Designing a minibinder against a GntR family regulator

A tyrosine on a helix rich in glutamates is the most distinctive residue of this site on a GntR family transcriptional regulator from Lactobacillaceae. The binder is a helical miniprotein of 82 residues. All structures and binding effects described here are computed, and none has been measured.

Target sequence, possibly one domain of the protein: MEFKDNIPIYLQIEDLIRNNIVNNEYHLGDKIPSVRELSLELSVNINTVQKAISNLVDDGIVITKRGQGNFVTEDVSVIDKLRDDQIHEIVEEMYYALSALNLDNDQIISKVKTYIEKKGELKNGKRNRNKGFIIQ

Starting binder: MSEEEEEREEENDRRYERFVREASEAAPEPLSKQEVYRLYKLVLRNPELRKKVKKVDGPDRLVIDPEVFREMMEIKGRVSSQ

The predicted pose of the binder on its target:
Amino acid sequence: MEFKDNIPIYLQIEDLIRNNIVNNEYHLGDKIPSVRELSLELSVNINTVQKAISNLVDDGIVITKRGQGNFVTEDVSVIDKLRDDQIHEIVEEMYYALSALNLDNDQIISKVKTYIEKKGELKNGKRNRNKGFIIQ
Amino acid sequence: MSEEEEEREEENDRRYERFVREASEAAPEPLSKQEVYRLYKLVLRNPELRKKVKKVDGPDRLVIDPEVFREMMEIKGRVSSQ
Repeated sequence: MEFKDNIPIYLQIEDLIRNNIVNNEYHLGDKIPSVRELSLELSVNINTVQKAISNLVDDGIVITKRGQGNFVTEDVSVIDKLRDDQIHEIVEEMYYALSALNLDNDQIISKVKTYIEKKGELKNGKRNRNKGFIIQ
Repeated sequence: MSEEEEEREEENDRRYERFVREASEAAPEPLSKQEVYRLYKLVLRNPELRKKVKKVDGPDRLVIDPEVFREMMEIKGRVSSQ
């Protein structure tokens, strides 16, 4: 794994674990790799991994079971919030990236709408000749 | 870990901690840990937004433009209060 130079490593490890939970690589109650295993897999100092895990425990995302290891929370509301936060971040990044190309709010909405309408047609499993897909 | 890698990690930590302090001072309301980190990533990834964040009070001091900061926060606070 390659870390970005200008973001603390422990925050990037936290992001990796959050993303694995939201993307269903880890499920509710799943065992997370141990601090030692993560340190080896990521080539990161064990204290940095421990800091990341401790922060996730403080946030209620990870639960430590003494003698058994670290686990994804079983609290669905915590996971729902993680997903909502990630969606917000994605939409926000899109907004500022498009604004940097000098699109105003109406243009951003129009571009997103058009793209989604085309993807929705393709996602139904066929070229949509029989359904009369309409792009406004 | 090499000494150079350790120094780089320490510098990254200090840079983020400085951003946390500056954002907390500029914010009209307390920010959650995740809100600050989200804003940090947004500033790093958007060069035009980063230009609006002033660096005027010294070589190592990042001064956040209050207008830019308010814009970043507006979506979360305004939507939930409306």

That tyrosine is target Y96, which meets binder L42, N46 and L49. The binder's second helix also presents basic side chains to target D15, D59, E89, E92 and E93, while its first helix lies along target D5 to L11. Each candidate is made from the best design so far, called the reference, and compared with it. Substitutions always refer to the binder.

The first candidate carries K33R, in the second helix, where the lysine forms a salt bridge with target D59. Predicted affinity increases, and this becomes the reference. The arginine keeps that bridge, adds one to target E14 and packs against target N55. Its longer reach and broad guanidinium group probably let it serve both carboxylates, outweighing the nearby positive charge of target R18.

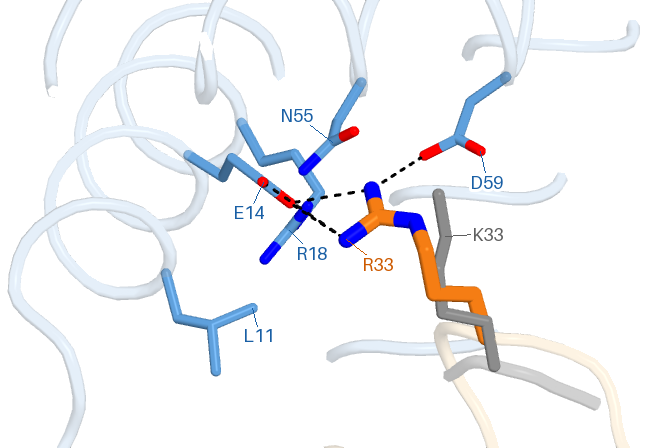
K33R with target E14, R18, N55 and D59, showing the old side chain in gray, the new one in orange and target residues in blue. Only one of the repeated predictions is pictured each time, with dashes for its possible hydrogen bonds; the text follows the consensus of the predictions, so the two can differ.

The next candidate combines D13T with R33K. Binder D13, in the first helix, only grazes target P8 and Y10, while R33 bridges target E14 and D59. The pair decreases predicted affinity and is dropped. Threonine is as marginal as the aspartate, and lysine retains only the D59 bridge. Since R33K undoes the earlier gain, it is the likely cause, despite some added contacts around target P8 and I9.

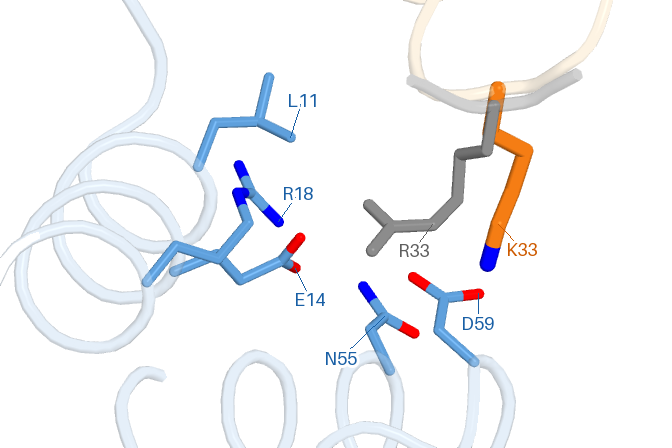
R33K near target E14, N55 and D59.

R33H is then paired with N46V, replacing the bridging arginine and a loop asparagine that rests on target Y96. Predicted affinity decreases, so the reference stays. Valine still packs on Y96. Histidine hydrogen bonds to target E14 but loses D59, plausibly because it is short and mostly uncharged, though its effect is not separated from the valine's.

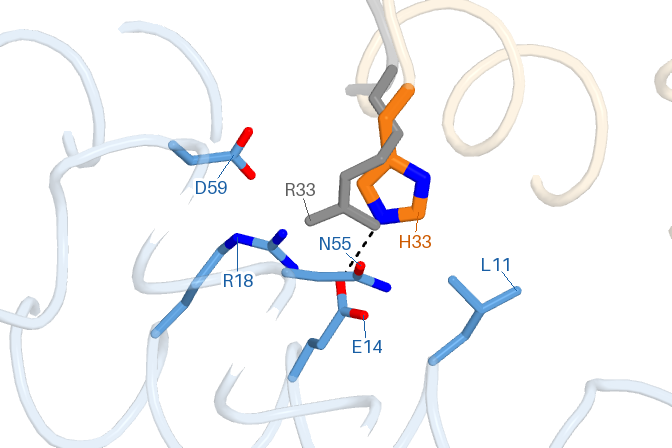
R33H beside target E14, N55 and D59.

Q34W and R45S both alter the second helix. Binder Q34 has only glancing contact with target R18 and D59, and R45 forms a salt bridge with target E93 while lying near target K4. Predicted affinity is about the same, and neither is kept. Tryptophan packs against target R18, D85 and E89, whereas serine scarcely reaches E93. New packing may offset the lost bridge, or both may matter little.

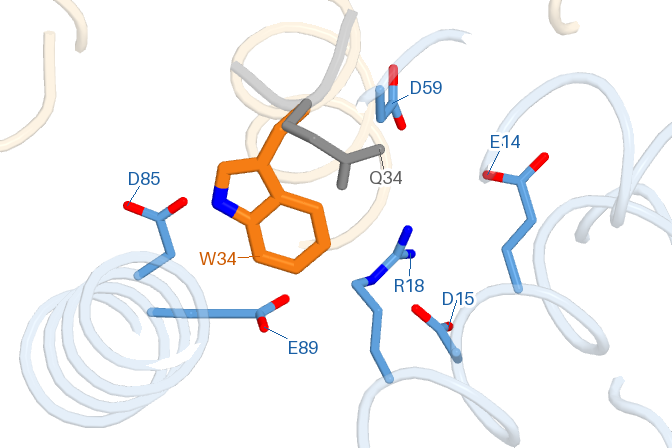
Q34W with target R18, D85 and E89.

Another candidate brings together N12S, R33Q and Q34I. Binder N12 hydrogen bonds to the backbone of target D5 and packs on N6, R33 holds target E14 and D59, and Q34 sits at the margin. A large decrease in predicted affinity rules it out. Serine bonds to the backbone of target D5 and I7, and isoleucine just brushes D59, but glutamine at 33 finds no lasting partner. Losing the arginine's salt bridges probably contributes, although the other substitutions may share the cost.

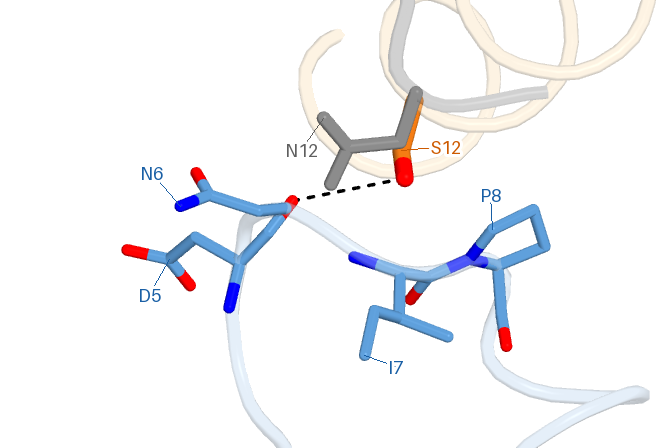
N12S against target D5, N6, I7 and P8.

Y37H, K41S and E48D come next. Binder Y37 packs on target I7, L11 and D15 and hydrogen bonds to D15. K41 touches target I7 and bridges D15 and E89, while E48 has no stable target contact. Here predicted affinity decreases sharply, and the reference stands. Histidine retains only L11, and neither serine nor aspartate engages the target. The shorter residues at 37 and 41 likely strip both nonpolar packing and polar pairing from the middle of the interface.

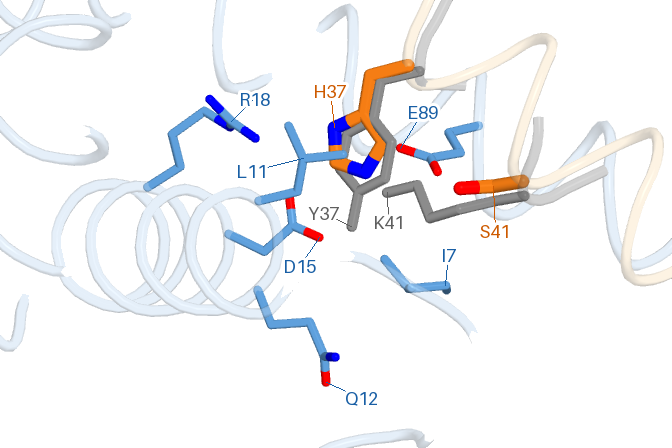
Y37H and K41S with target I7, L11, D15 and E89.

R38H is tried with Y40S. Binder R38 lies against target H88 and E89 and forms a salt bridge with E92, whereas Y40 only skims target N6. Predicted affinity decreases by a wide margin, and the candidate is discarded. The complex cannot be modelled with confidence, so new contacts cannot be assigned. The lost arginine bridge is a reasonable suspect, but the tyrosine might also support the binder's fold.

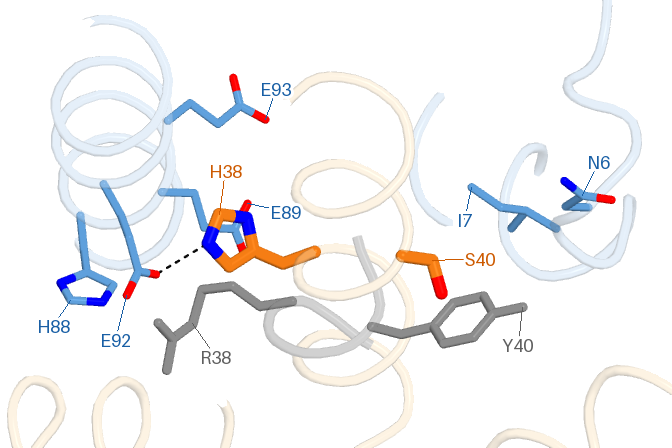
R38H and Y40S, with target N6, H88, E89 and E92.

In the first helix, E9N and D13V replace a glutamate that packs on target I9 and an aspartate at the edge of target P8 and Y10. Predicted affinity increases, and both pass into the reference. Asparagine keeps the packing and hydrogen bonds to the backbone of I9, while valine settles against P8 and Y10. Binder M1, R8 and N12 also gain contacts with target I9, D5 and I7, respectively. Valine may suit these rings better than the polar aspartate or threonine, and shedding negative charge may help beside an acidic target. The gain belongs to the pair.

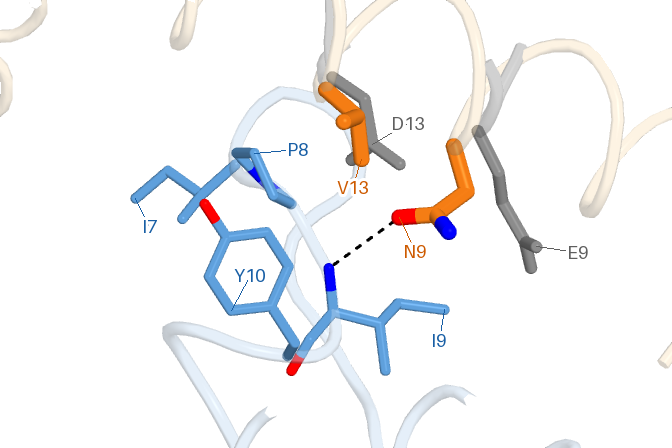
E9N and D13V along target I7, P8, I9 and Y10.

K51R exchanges a third-helix lysine that makes no persistent contact with the target. Predicted affinity is essentially unchanged, and the lysine stays. Arginine finds no partner either, as might be expected for a conservative change away from the interface.

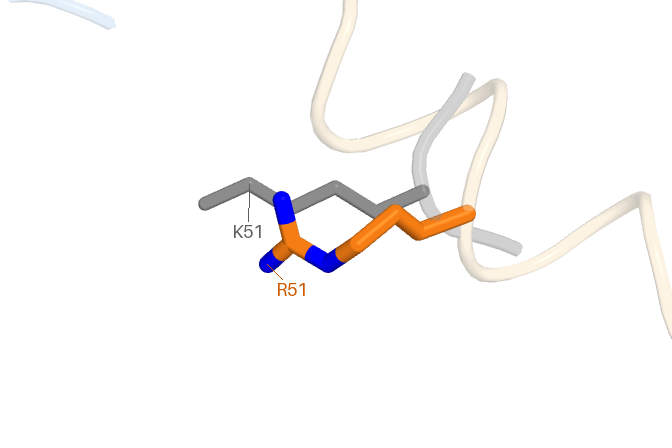
K51R, with no target residue close enough to be drawn.

V79E, near the binder's C-terminus, replaces a valine that is also out of regular contact. The candidate leaves predicted affinity about level and is not adopted. Glutamate packs against target H88, but this peripheral contact apparently adds little.

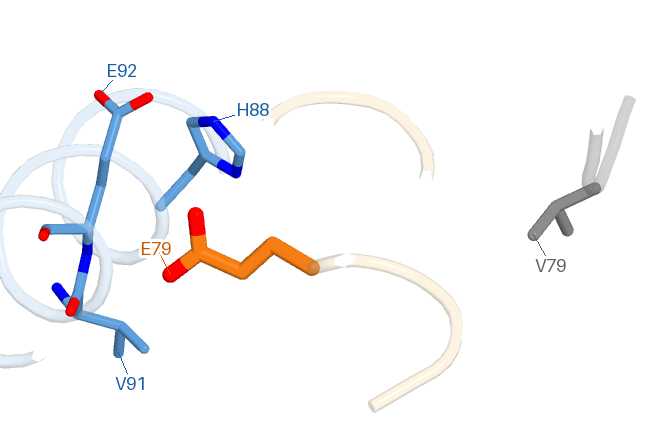
V79E near target H88, V91 and E92, with the old binder laid onto the new pose.

M1T, R33K and R38E are applied together. Binder M1 packs on target I9, R33 bridges target E14 and D59, and R38 engages target H88, E89 and E92. The result is a decrease in predicted affinity, and none is retained. Threonine and glutamate disengage, lysine holds only D59, and binder Q34 and K41 lose their bonds to target D59 and D15. The lysine is already known to be less favored, and a glutamate facing E89 and E92 is probably repelled.

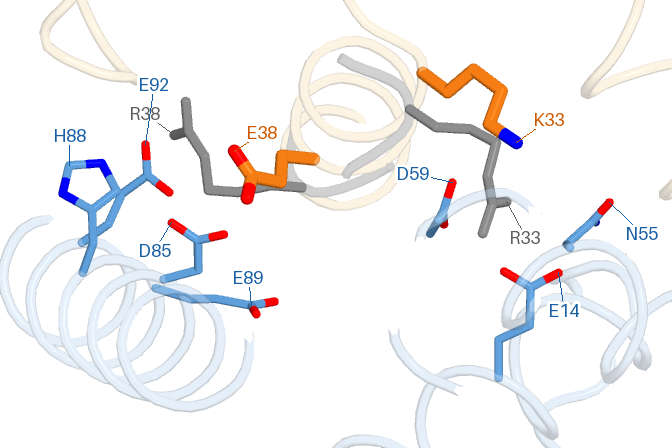
R33K and R38E with target E14, D59, H88, E89 and E92.

L42Q changes a second-helix leucine that packs on target E92 and Y96. Predicted affinity holds roughly steady, and the reference keeps leucine. Glutamine trades the packing for a hydrogen bond to E92, while binder R38 loses target H88 and K41 loses its bridge to target D15. The position seems to accept either nonpolar packing or a polar bond.

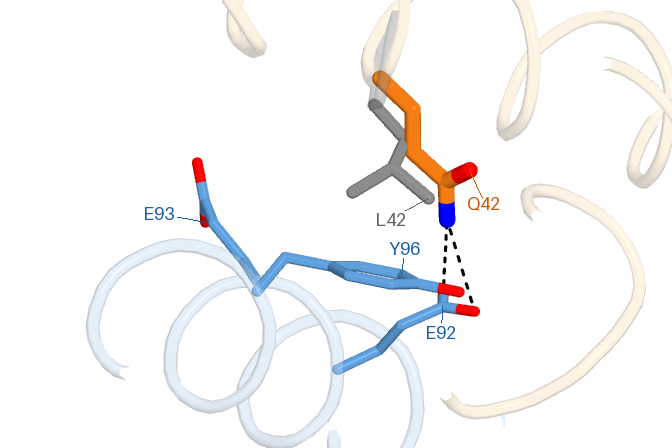
L42Q beside target E92, E93 and Y96.

N46G removes the side chain of the loop asparagine, which in this comparison hydrogen bonds to target E93. There is no appreciable change in predicted affinity, so N46 remains. Glycine makes no steady contact, and the bonds from binder R38 to target H88 and from K41 to target D15 also lapse. The asparagine's contacts appear dispensable.

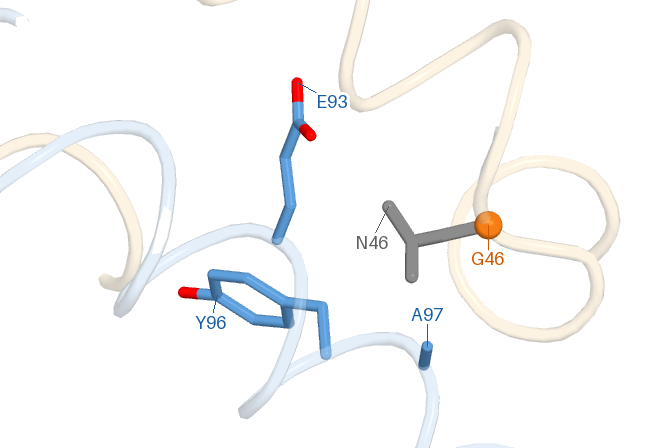
N46G near target E93, Y96 and A97.

F19W and E22A in the first helix are combined with K54I in a loop. None of the original residues has a sustained contact with the target. Predicted affinity increases, making this the new reference. The replacements stay off the target too, and binder R38 loses its hydrogen bond to target H88, so the contacts do not explain the gain. Better packing within the binder is one possibility.

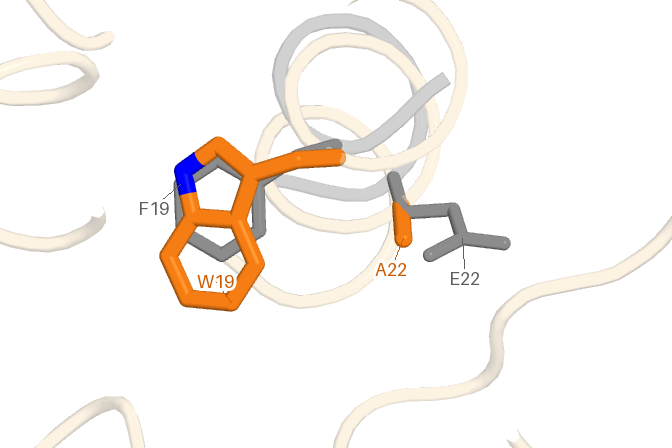
F19W and E22A, with no target residue near enough to be drawn.

R33H, R38N and E74N replace the arginine bridging target E14 and D59, the arginine bridging target E92, and a loop glutamate near that same E92. Predicted affinity decreases, and the set is left behind. Histidine bonds to E14 and packs on target N55 but misses D59, N38 hardly reaches target E89, and N74 is clear of the target. Binder Q34 now packs on target R18, and K41 comes close to that like charge. Any relief of repulsion at 74 seems too small to repay the lost salt bridges.

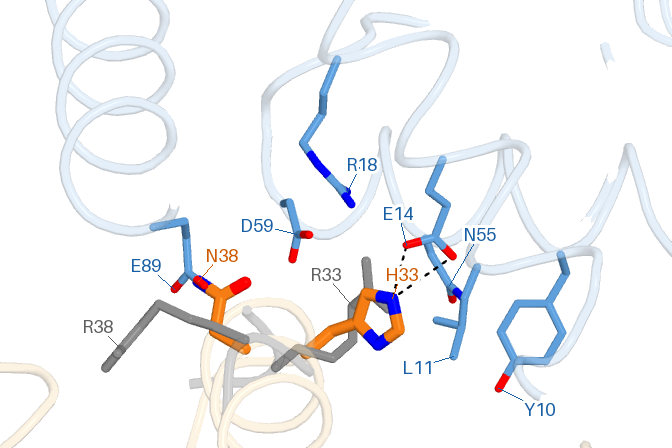
R33H and R38N with target E14, R18, N55, D59 and E89.

Q34L and N46D alter the glutamine that grazes target D59 and the asparagine resting on target Y96. With these, predicted affinity decreases, and the reference is unchanged. Leucine packs on target R18, while aspartate keeps only faint contact with Y96. Because glycine is tolerated at 46, lost packing is an unlikely explanation. A negative charge near target E93 is more plausible, though the leucine could also be responsible.

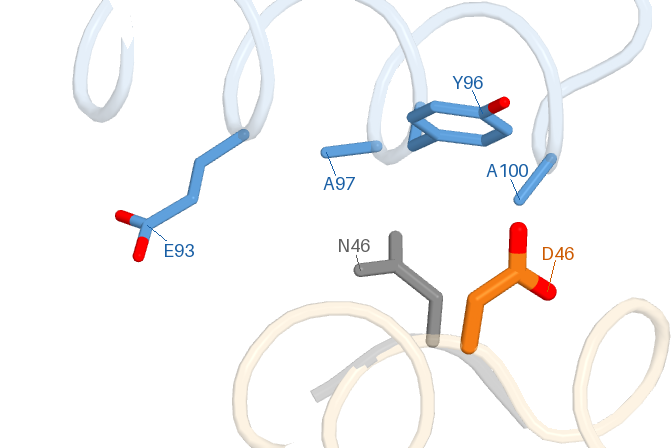
N46D with target E93, Y96, A97 and A100.

The best design overall carries K33R, E9N, D13V, F19W, E22A and K54I. Its predicted affinity shows a large increase over the start, and its interface is modelled with confidence.

Final binder: MSEEEEERNEENVRRYERWVRAASEAAPEPLSRQEVYRLYKLVLRNPELRKKVIKVDGPDRLVIDPEVFREMMEIKGRVSSQ

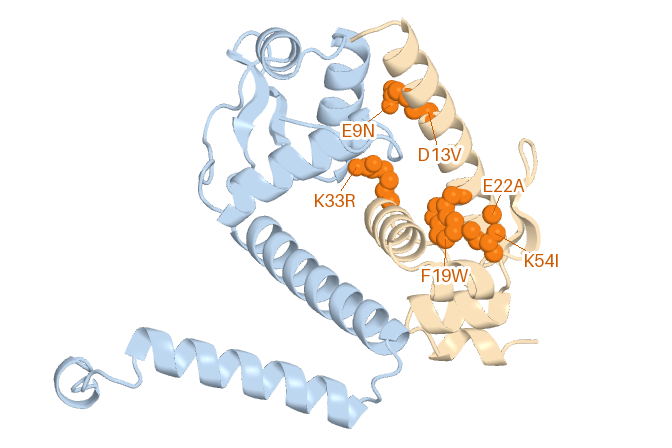
The final complex, with the target in pale blue, the binder in pale orange and side chains that differ from the start as orange spheres.

The predictions favor a binder that meets this target's acidic residues with long, basic side chains. The clearest case is arginine at binder position 33, spanning target E14 and D59. They also favor keeping R38 against target E92, and Y37 with K41 around target I7, L11, D15 and E89, although those positions were changed only in combinations. Along target P8 to Y10, the preferred pairing is a neutral hydrogen-bonding residue at binder 9 and a small nonpolar one at 13. Binder W19, A22 and I54 are favored as a group, for reasons the interface does not reveal.

Around target Y96 the predictions are more permissive, accepting glutamine at binder 42 or glycine at 46, and extra contacts from 34 or 79 bring no evident benefit. They argue against lysine or neutral residues at 33, against shortening 37, 38 and 41, and, more tentatively, against acidic residues at 38 or 46, which face the target's glutamate-rich helix.